The target is a SUKH-3 domain-containing protein from Streptomyces.

Target sequence: MDISPEAQQILSASGWTPESFDEKLAEELVGQLHKAQRRRREAATHAFPEAIRALATYGGIAVPARGPGDTAYRDGFTLTPVDGLTSETALQELRQLTVDEEYFFPIGAIPDIHGKLLISDHGKVVMYGPNGYFLVGNSMNEALNNLIAGVEPGEFF

Starting minibinder sequence: SDEEAEELLALFDRAIALARERGEEDQLEFFTYLRDLFLRRYEESDDPAAEARGSWFQRVFLKRFLERVA

All structures and binding outcomes here are computed predictions, not assay results.

The first mutant puts glutamine in place of the binder's Arg53, glutamine in place of Phe61 and isoleucine in place of Arg64. Arg53 grazes target Thr71, Phe61 lies against target Ile113, Met127, Asn131 and Phe134, and Arg64 meets target Phe134 and hydrogen-bonds to the neighboring Tyr133 backbone. Predicted engagement of the target intensifies, and this becomes the running best. Gln61 hydrogen-bonds to both backbone and side chain of target Asn131, Ile64 touches target Asn131 and Phe134, and Gln53 has no stable partner. An amide may suit this polar loop better than a phenyl ring, though no swap can be credited alone.

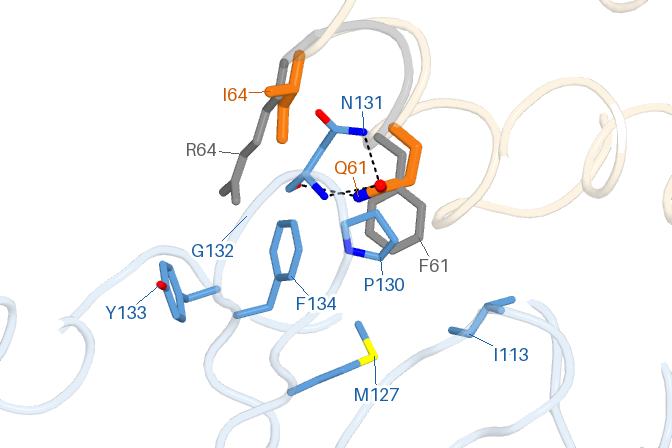
Glutamine in place of Phe61 and isoleucine in place of Arg64 near target Asn131 and Phe134, with old side chains gray, new ones orange and target residues blue. The close-ups each come from a single predicted structure, whose polar contacts are dashed; a bond that most other predictions lack is treated as absent in the text.

Next come glutamate in place of Arg41 and asparagine in place of Phe65. Arg41, on binder helix 2, rests on target Tyr73 and forms salt bridges with target Asp75 and Asp112; Phe65 brushes target Asn131. The modelled hold is far looser, and no reliable complex emerges. A negative charge facing two aspartates is a likely cause.

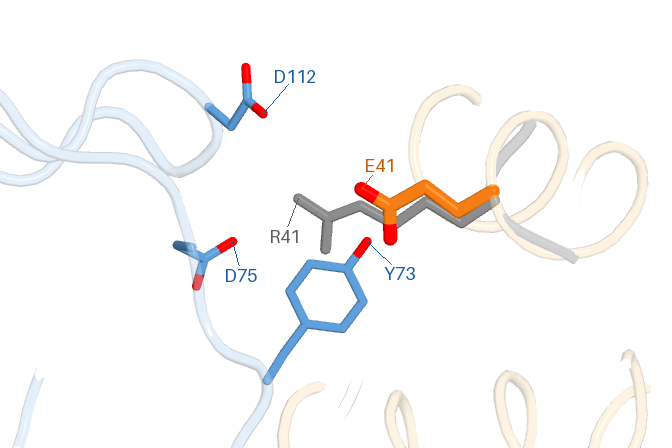
Glutamate in place of Arg41, overlaid on the earlier pose beside target Tyr73, Asp75 and Asp112.

Helix 2 now receives threonine in place of Phe30, tryptophan in place of Tyr33 and proline in place of the salt-bridging Arg41. Phe30 touches target His114 and Pro130, and Tyr33 touches target Asp112 and His114. What these swaps do is sharply reduce predicted binding, leaving the binder's placement uncertain. Proline removes the charge and may distort the helix, but the other swaps could contribute.

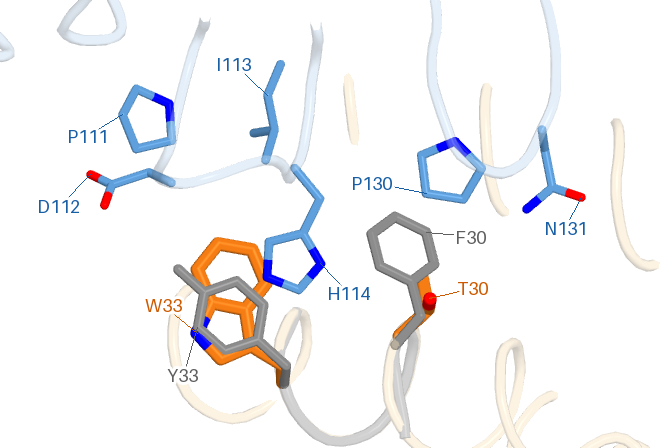
Tryptophan in place of Tyr33 and threonine in place of Phe30, overlaid on the earlier pose near target Asp112, His114 and Pro130.

Consider serine in place of Tyr33 and tyrosine in place of Phe57. Tyr33 hydrogen-bonds to the backbone of target Asp112, while Phe57, on helix 4, sits against target Ile113 and Met127. With these swaps, computed affinity rises, and both are kept. Ser33 hydrogen-bonds to target His114. Tyr57 retains the ring's packing and adds a hydrogen bond to the backbone of target Ile113. Gaining a polar anchor without giving up hydrophobic contact plausibly helps, although the two swaps are not separated.

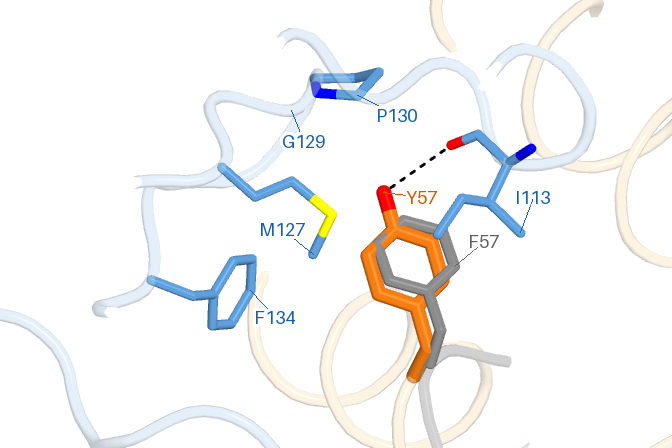
Tyrosine in place of Phe57 near target Ile113, Met127 and Phe134.

The next mutant has alanine in place of Asp13, arginine in place of Trp56 and asparagine in place of Ile64. Asp13 is off the interface, Trp56 contacts target Ala72, Phe134, Glu152 and Pro153, and Ile64 now touches target Asn131 and Phe156. This binder is predicted to engage more tightly than the running best, and replaces it. Arg56 hydrogen-bonds to the backbone of target Pro153 and, through its own backbone, to target Glu152. Asn64 bonds to the backbone of target Asn131, and Ala13 touches no target residue. Polar partners may suit these loops well enough to offset losses elsewhere, including Arg41's salt bridge to target Asp112.

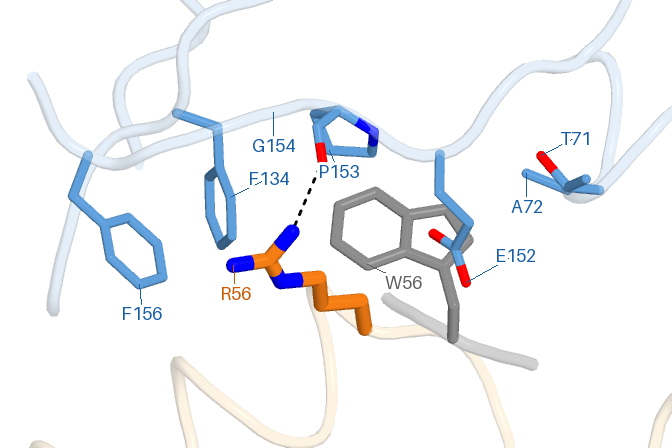
Arginine in place of Trp56 near target Phe134, Glu152 and Pro153.

Now take serine in place of Asp47, a loop residue clear of the target, and arginine in place of Glu51, which skims target Pro68 and Tyr73 from helix 3. Modelled engagement intensifies, and both swaps carry forward. Neither new residue makes a lasting contact, but binder Gln53 now leans on target Pro68 and hydrogen-bonds to the backbones of target Gly69 and Ala72. The benefit may be indirect, through a better-seated loop or less negative charge near an acidic surface.

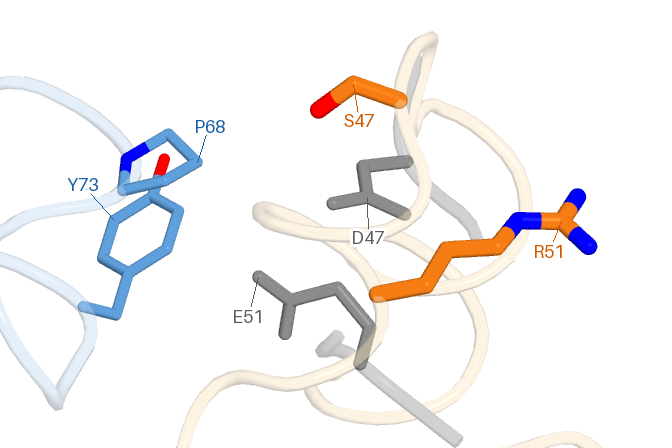
Arginine in place of Glu51 and serine in place of Asp47, with target Pro68 and Tyr73.

Arginine in place of Glu43 and arginine in place of Lys63 alter two helical positions without stable target partners. The predicted hold is neither tighter nor looser, so the running best stands. Arg63 forms a salt bridge with target Glu155, while Arg43 stays free. Exposed salt bridges often gain little over contact with water, which may apply here.

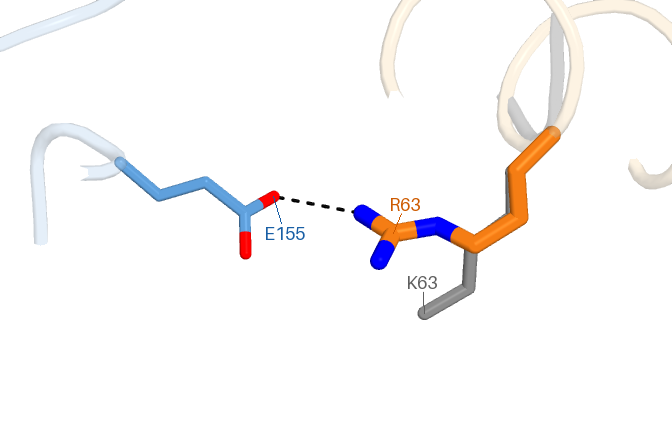
Arginine in place of Lys63 beside target Glu155.

Arginine in place of Lys63 returns, with glutamine in place of Ile16 on helix 1; neither old residue holds the target. In effect, the pair leaves computed binding about where it was, and is not kept. The bridge to target Glu155 recurs and binder Val60 also touches that glutamate, apparently to little benefit.

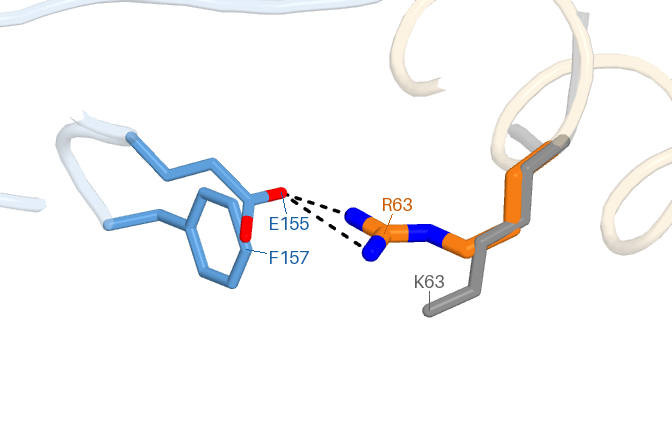
Arginine in place of Lys63 with target Glu155 and Phe157.

Another mutant combines glutamine in place of Ile16 and arginine in place of Lys63 with serine in place of Asp2, also off the interface. Predicted affinity holds roughly steady, and the running best is unchanged. Arg63 again pairs with target Glu155, while Gln61 loses a hydrogen bond to the backbone of target Gly132. Even a reproducible new contact need not improve a design.

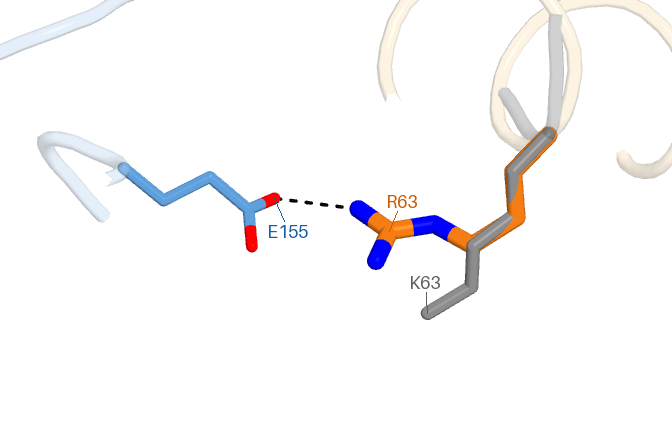
Arginine in place of Lys63 near target Glu155.

Arginine in place of Glu43 is next paired with glutamine in place of the terminal Ala70, neither of which has a steady partner on the target. This binder is expected to engage about as tightly as the running best, and is set aside. Both new residues stay off the interface, which probably explains the result.

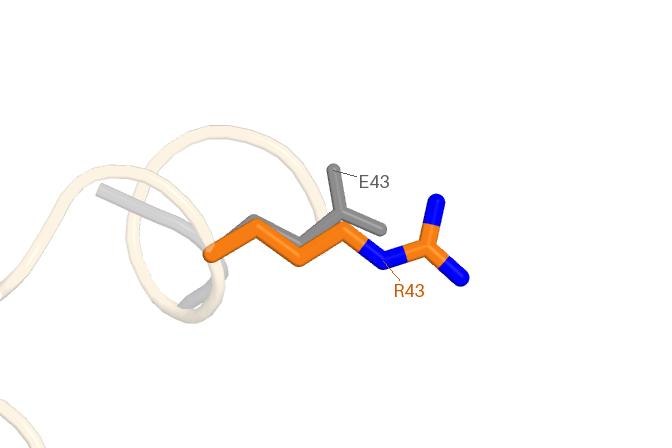
Arginine in place of Glu43, with no target residue close enough to draw.

Next are valine in place of Ala50, which touches target Pro68, and glutamine in place of Asn64, which hydrogen-bonds to the backbone of target Asn131. Predicted engagement wanes. Both new residues keep the packing, but Gln64 lacks the hydrogen bond, and Gln53 loses its bond to target Gly69. The longer amide may overshoot its partner, or the bulkier valine may nudge the binder's loop.

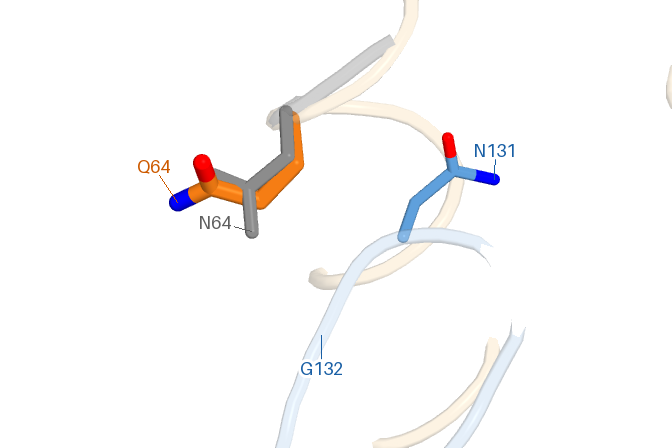
Glutamine in place of Asn64 beside target Asn131 and Gly132.

Methionine in place of Arg41 comes with asparagine in place of Arg56 and tryptophan in place of Phe65. In the running best, Arg41 again bridges both target Asp75 and Asp112, Arg56's backbone bonds to target Glu152, and Phe65 grazes target Asn131. The computed hold is much looser, with no dependable docking arrangement. Methionine is long but uncharged, so lost salt bridges are a reasonable suspect.

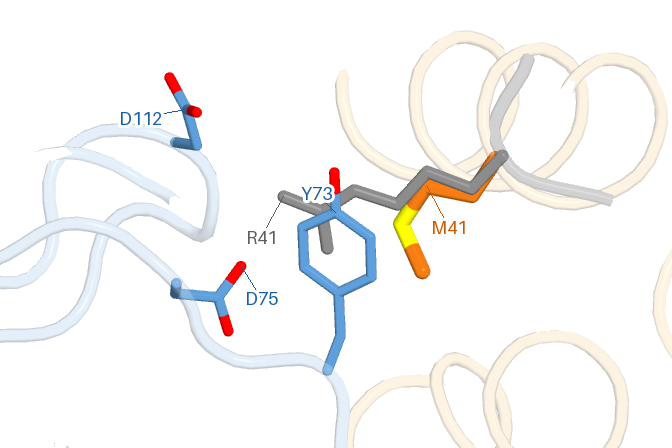
Methionine in place of Arg41 near target Tyr73, Asp75 and Asp112.

Tryptophan in place of Arg56 and phenylalanine in place of Gln61 restore two starting residues, alongside tyrosine in place of Phe65. Arg56 bonds to target Glu152, Gln61 to the backbones of target Asn131 and Gly132, and Phe65 just reaches that asparagine. What this does is greatly reduce predicted binding. All three rings find packing, but Phe61 cannot make glutamine's hydrogen bonds, and binder Gln53, Gly54 and Tyr57 each lose a bond to the target backbone. Aromatic bulk seems a poor substitute for this polar network.

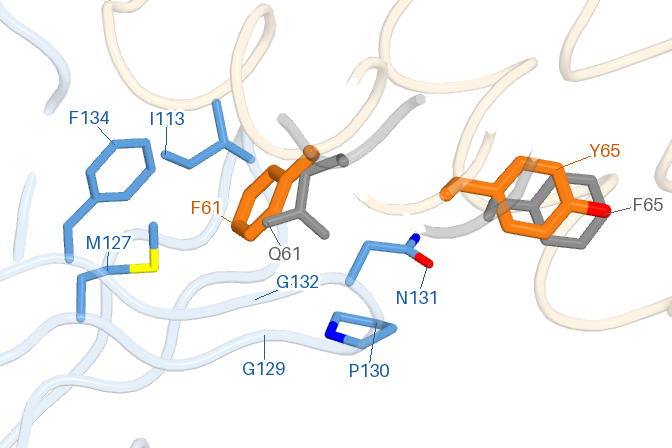
Phenylalanine in place of Gln61 and tyrosine in place of Phe65 near target Met127, Asn131 and Gly132.

Now consider asparagine in place of Arg41, the partner of the target's aspartates, and aspartate in place of Asn64, the partner of target Asn131. With these swaps, modelled affinity falls steeply, and the binder cannot be placed reliably. Asn41 is short and neutral, and the Asp64 side chain cannot donate a hydrogen bond; either could matter.

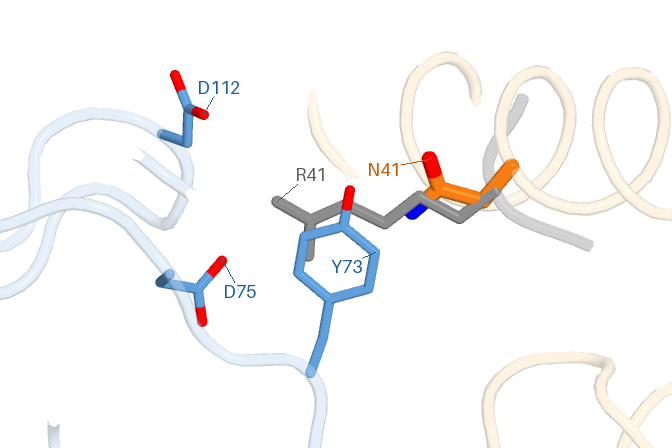
Asparagine in place of Arg41, overlaid on the earlier pose beside target Tyr73, Asp75 and Asp112.

Helix 2 next takes leucine in place of Phe31, alanine in place of Leu37 and leucine in place of Arg41. Phe31 brushes target Asn131, Leu37 rests on target Asp112, and Arg41 spans target Tyr73 and both aspartates. This binder is predicted to engage far less tightly than the running best. Leu41 still touches target Tyr73, but the salt bridges vanish, Ala37 only skims target Ile113, and Gln53 loses much of its grip. Packing at position 41 appears insufficient without the charge.

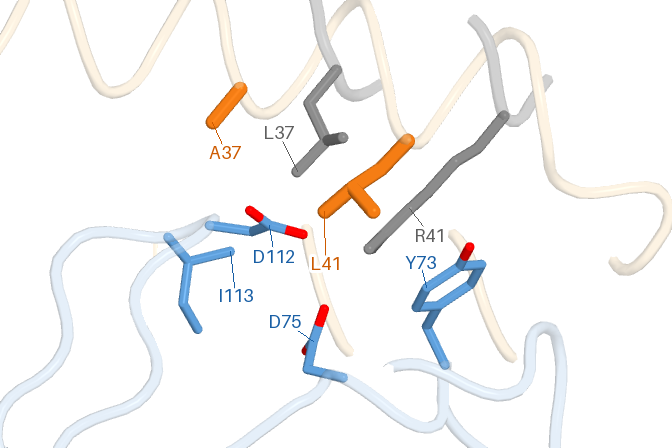
Leucine in place of Arg41 and alanine in place of Leu37 near target Tyr73, Asp75, Asp112 and Ile113.

Tyrosine in place of Phe30 is tried with lysine in place of Ser55. Phe30 lies against target His114 and Pro130, and Ser55 lightly touches target Glu152. Computed engagement wanes sharply, leaving no trustworthy complex to explain why. The added hydroxyl or the long lysine may simply not fit.

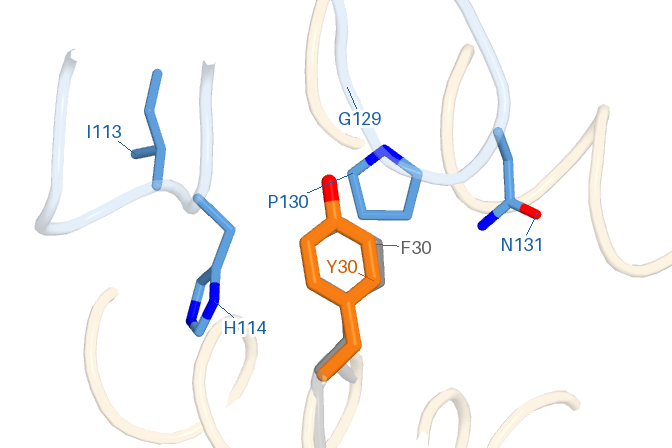
Tyrosine in place of Phe30, overlaid on the earlier pose near target His114 and Pro130.

Another mutant carries arginine in place of Gln53, alanine in place of Gly54 and arginine in place of Asn64. All three old residues hydrogen-bond to the target backbone: Gln53 at Gly69, Ala72 and Tyr73, Gly54 at Thr71, and Asn64 at Asn131. The predicted hold is far looser. Of those bonds, only the one to target Gly69 survives, although both arginines find packing. The binder's loop may need glycine's flexibility, and amides may fit these backbone sites better than arginine does.

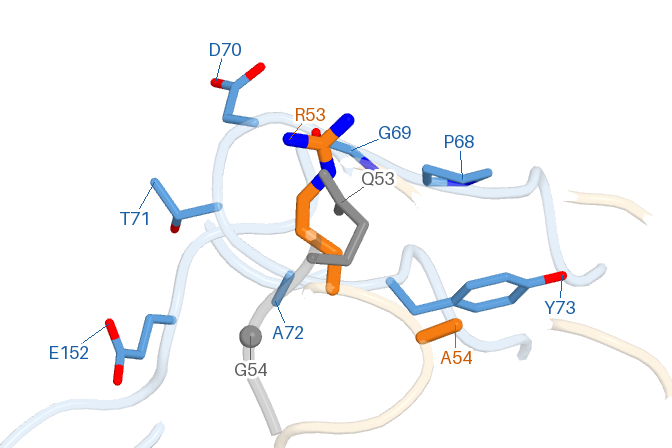
Arginine in place of Gln53 and alanine in place of Gly54 near target Gly69, Thr71, Ala72 and Tyr73.

The best design overall is the sixth mutant, predicted to bind far better than the start. It carries Ala13, Ser33, Ser47, Arg51, Gln53, Arg56, Tyr57, Gln61 and Asn64.

Final sequence: SDEEAEELLALFARAIALARERGEEDQLEFFTSLRDLFLRRYEESDSPAARAQGSRYQRVQLKNFLERVA

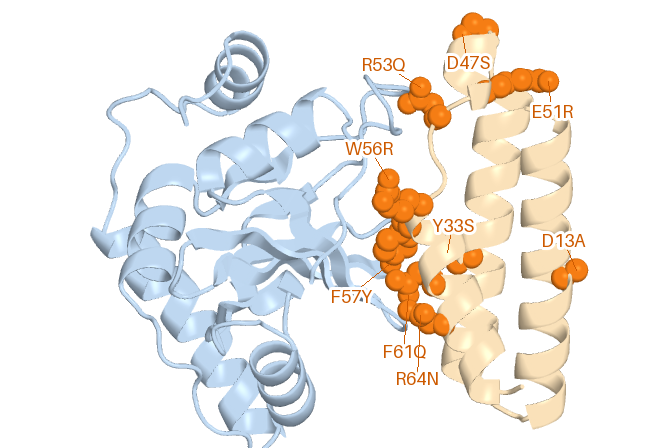
The final complex, with the target pale blue, the binder pale orange and side chains that differ from the start as orange spheres.

The predictions favor a binder that surrounds a modest hydrophobic patch with hydrogen bonds to the target's loop backbones. On helix 2, they favor arginine at 41, facing target Asp75 and Asp112; every mutant lacking it fares far worse, though each has other swaps too. Nearby, Phe30 and Ser33 meet target His114, and Leu34 and Leu37 cover target Ile113 and Asp112. In the binder's loop, Gln53 and Gly54 suit the target backbone from Gly69 to Tyr73. On helix 4, the favored set is Arg56 by target Glu152, Tyr57 on target Ile113, Met127 and Phe134, and the amides Gln61 and Asn64 at target Asn131.

The models argue against neutral or acidic residues at 41, and against combinations that replace Phe30, Gly54 or Asn64 or return aromatic rings to 56 and 61. An extra salt bridge to target Glu155 brings no clear predicted gain.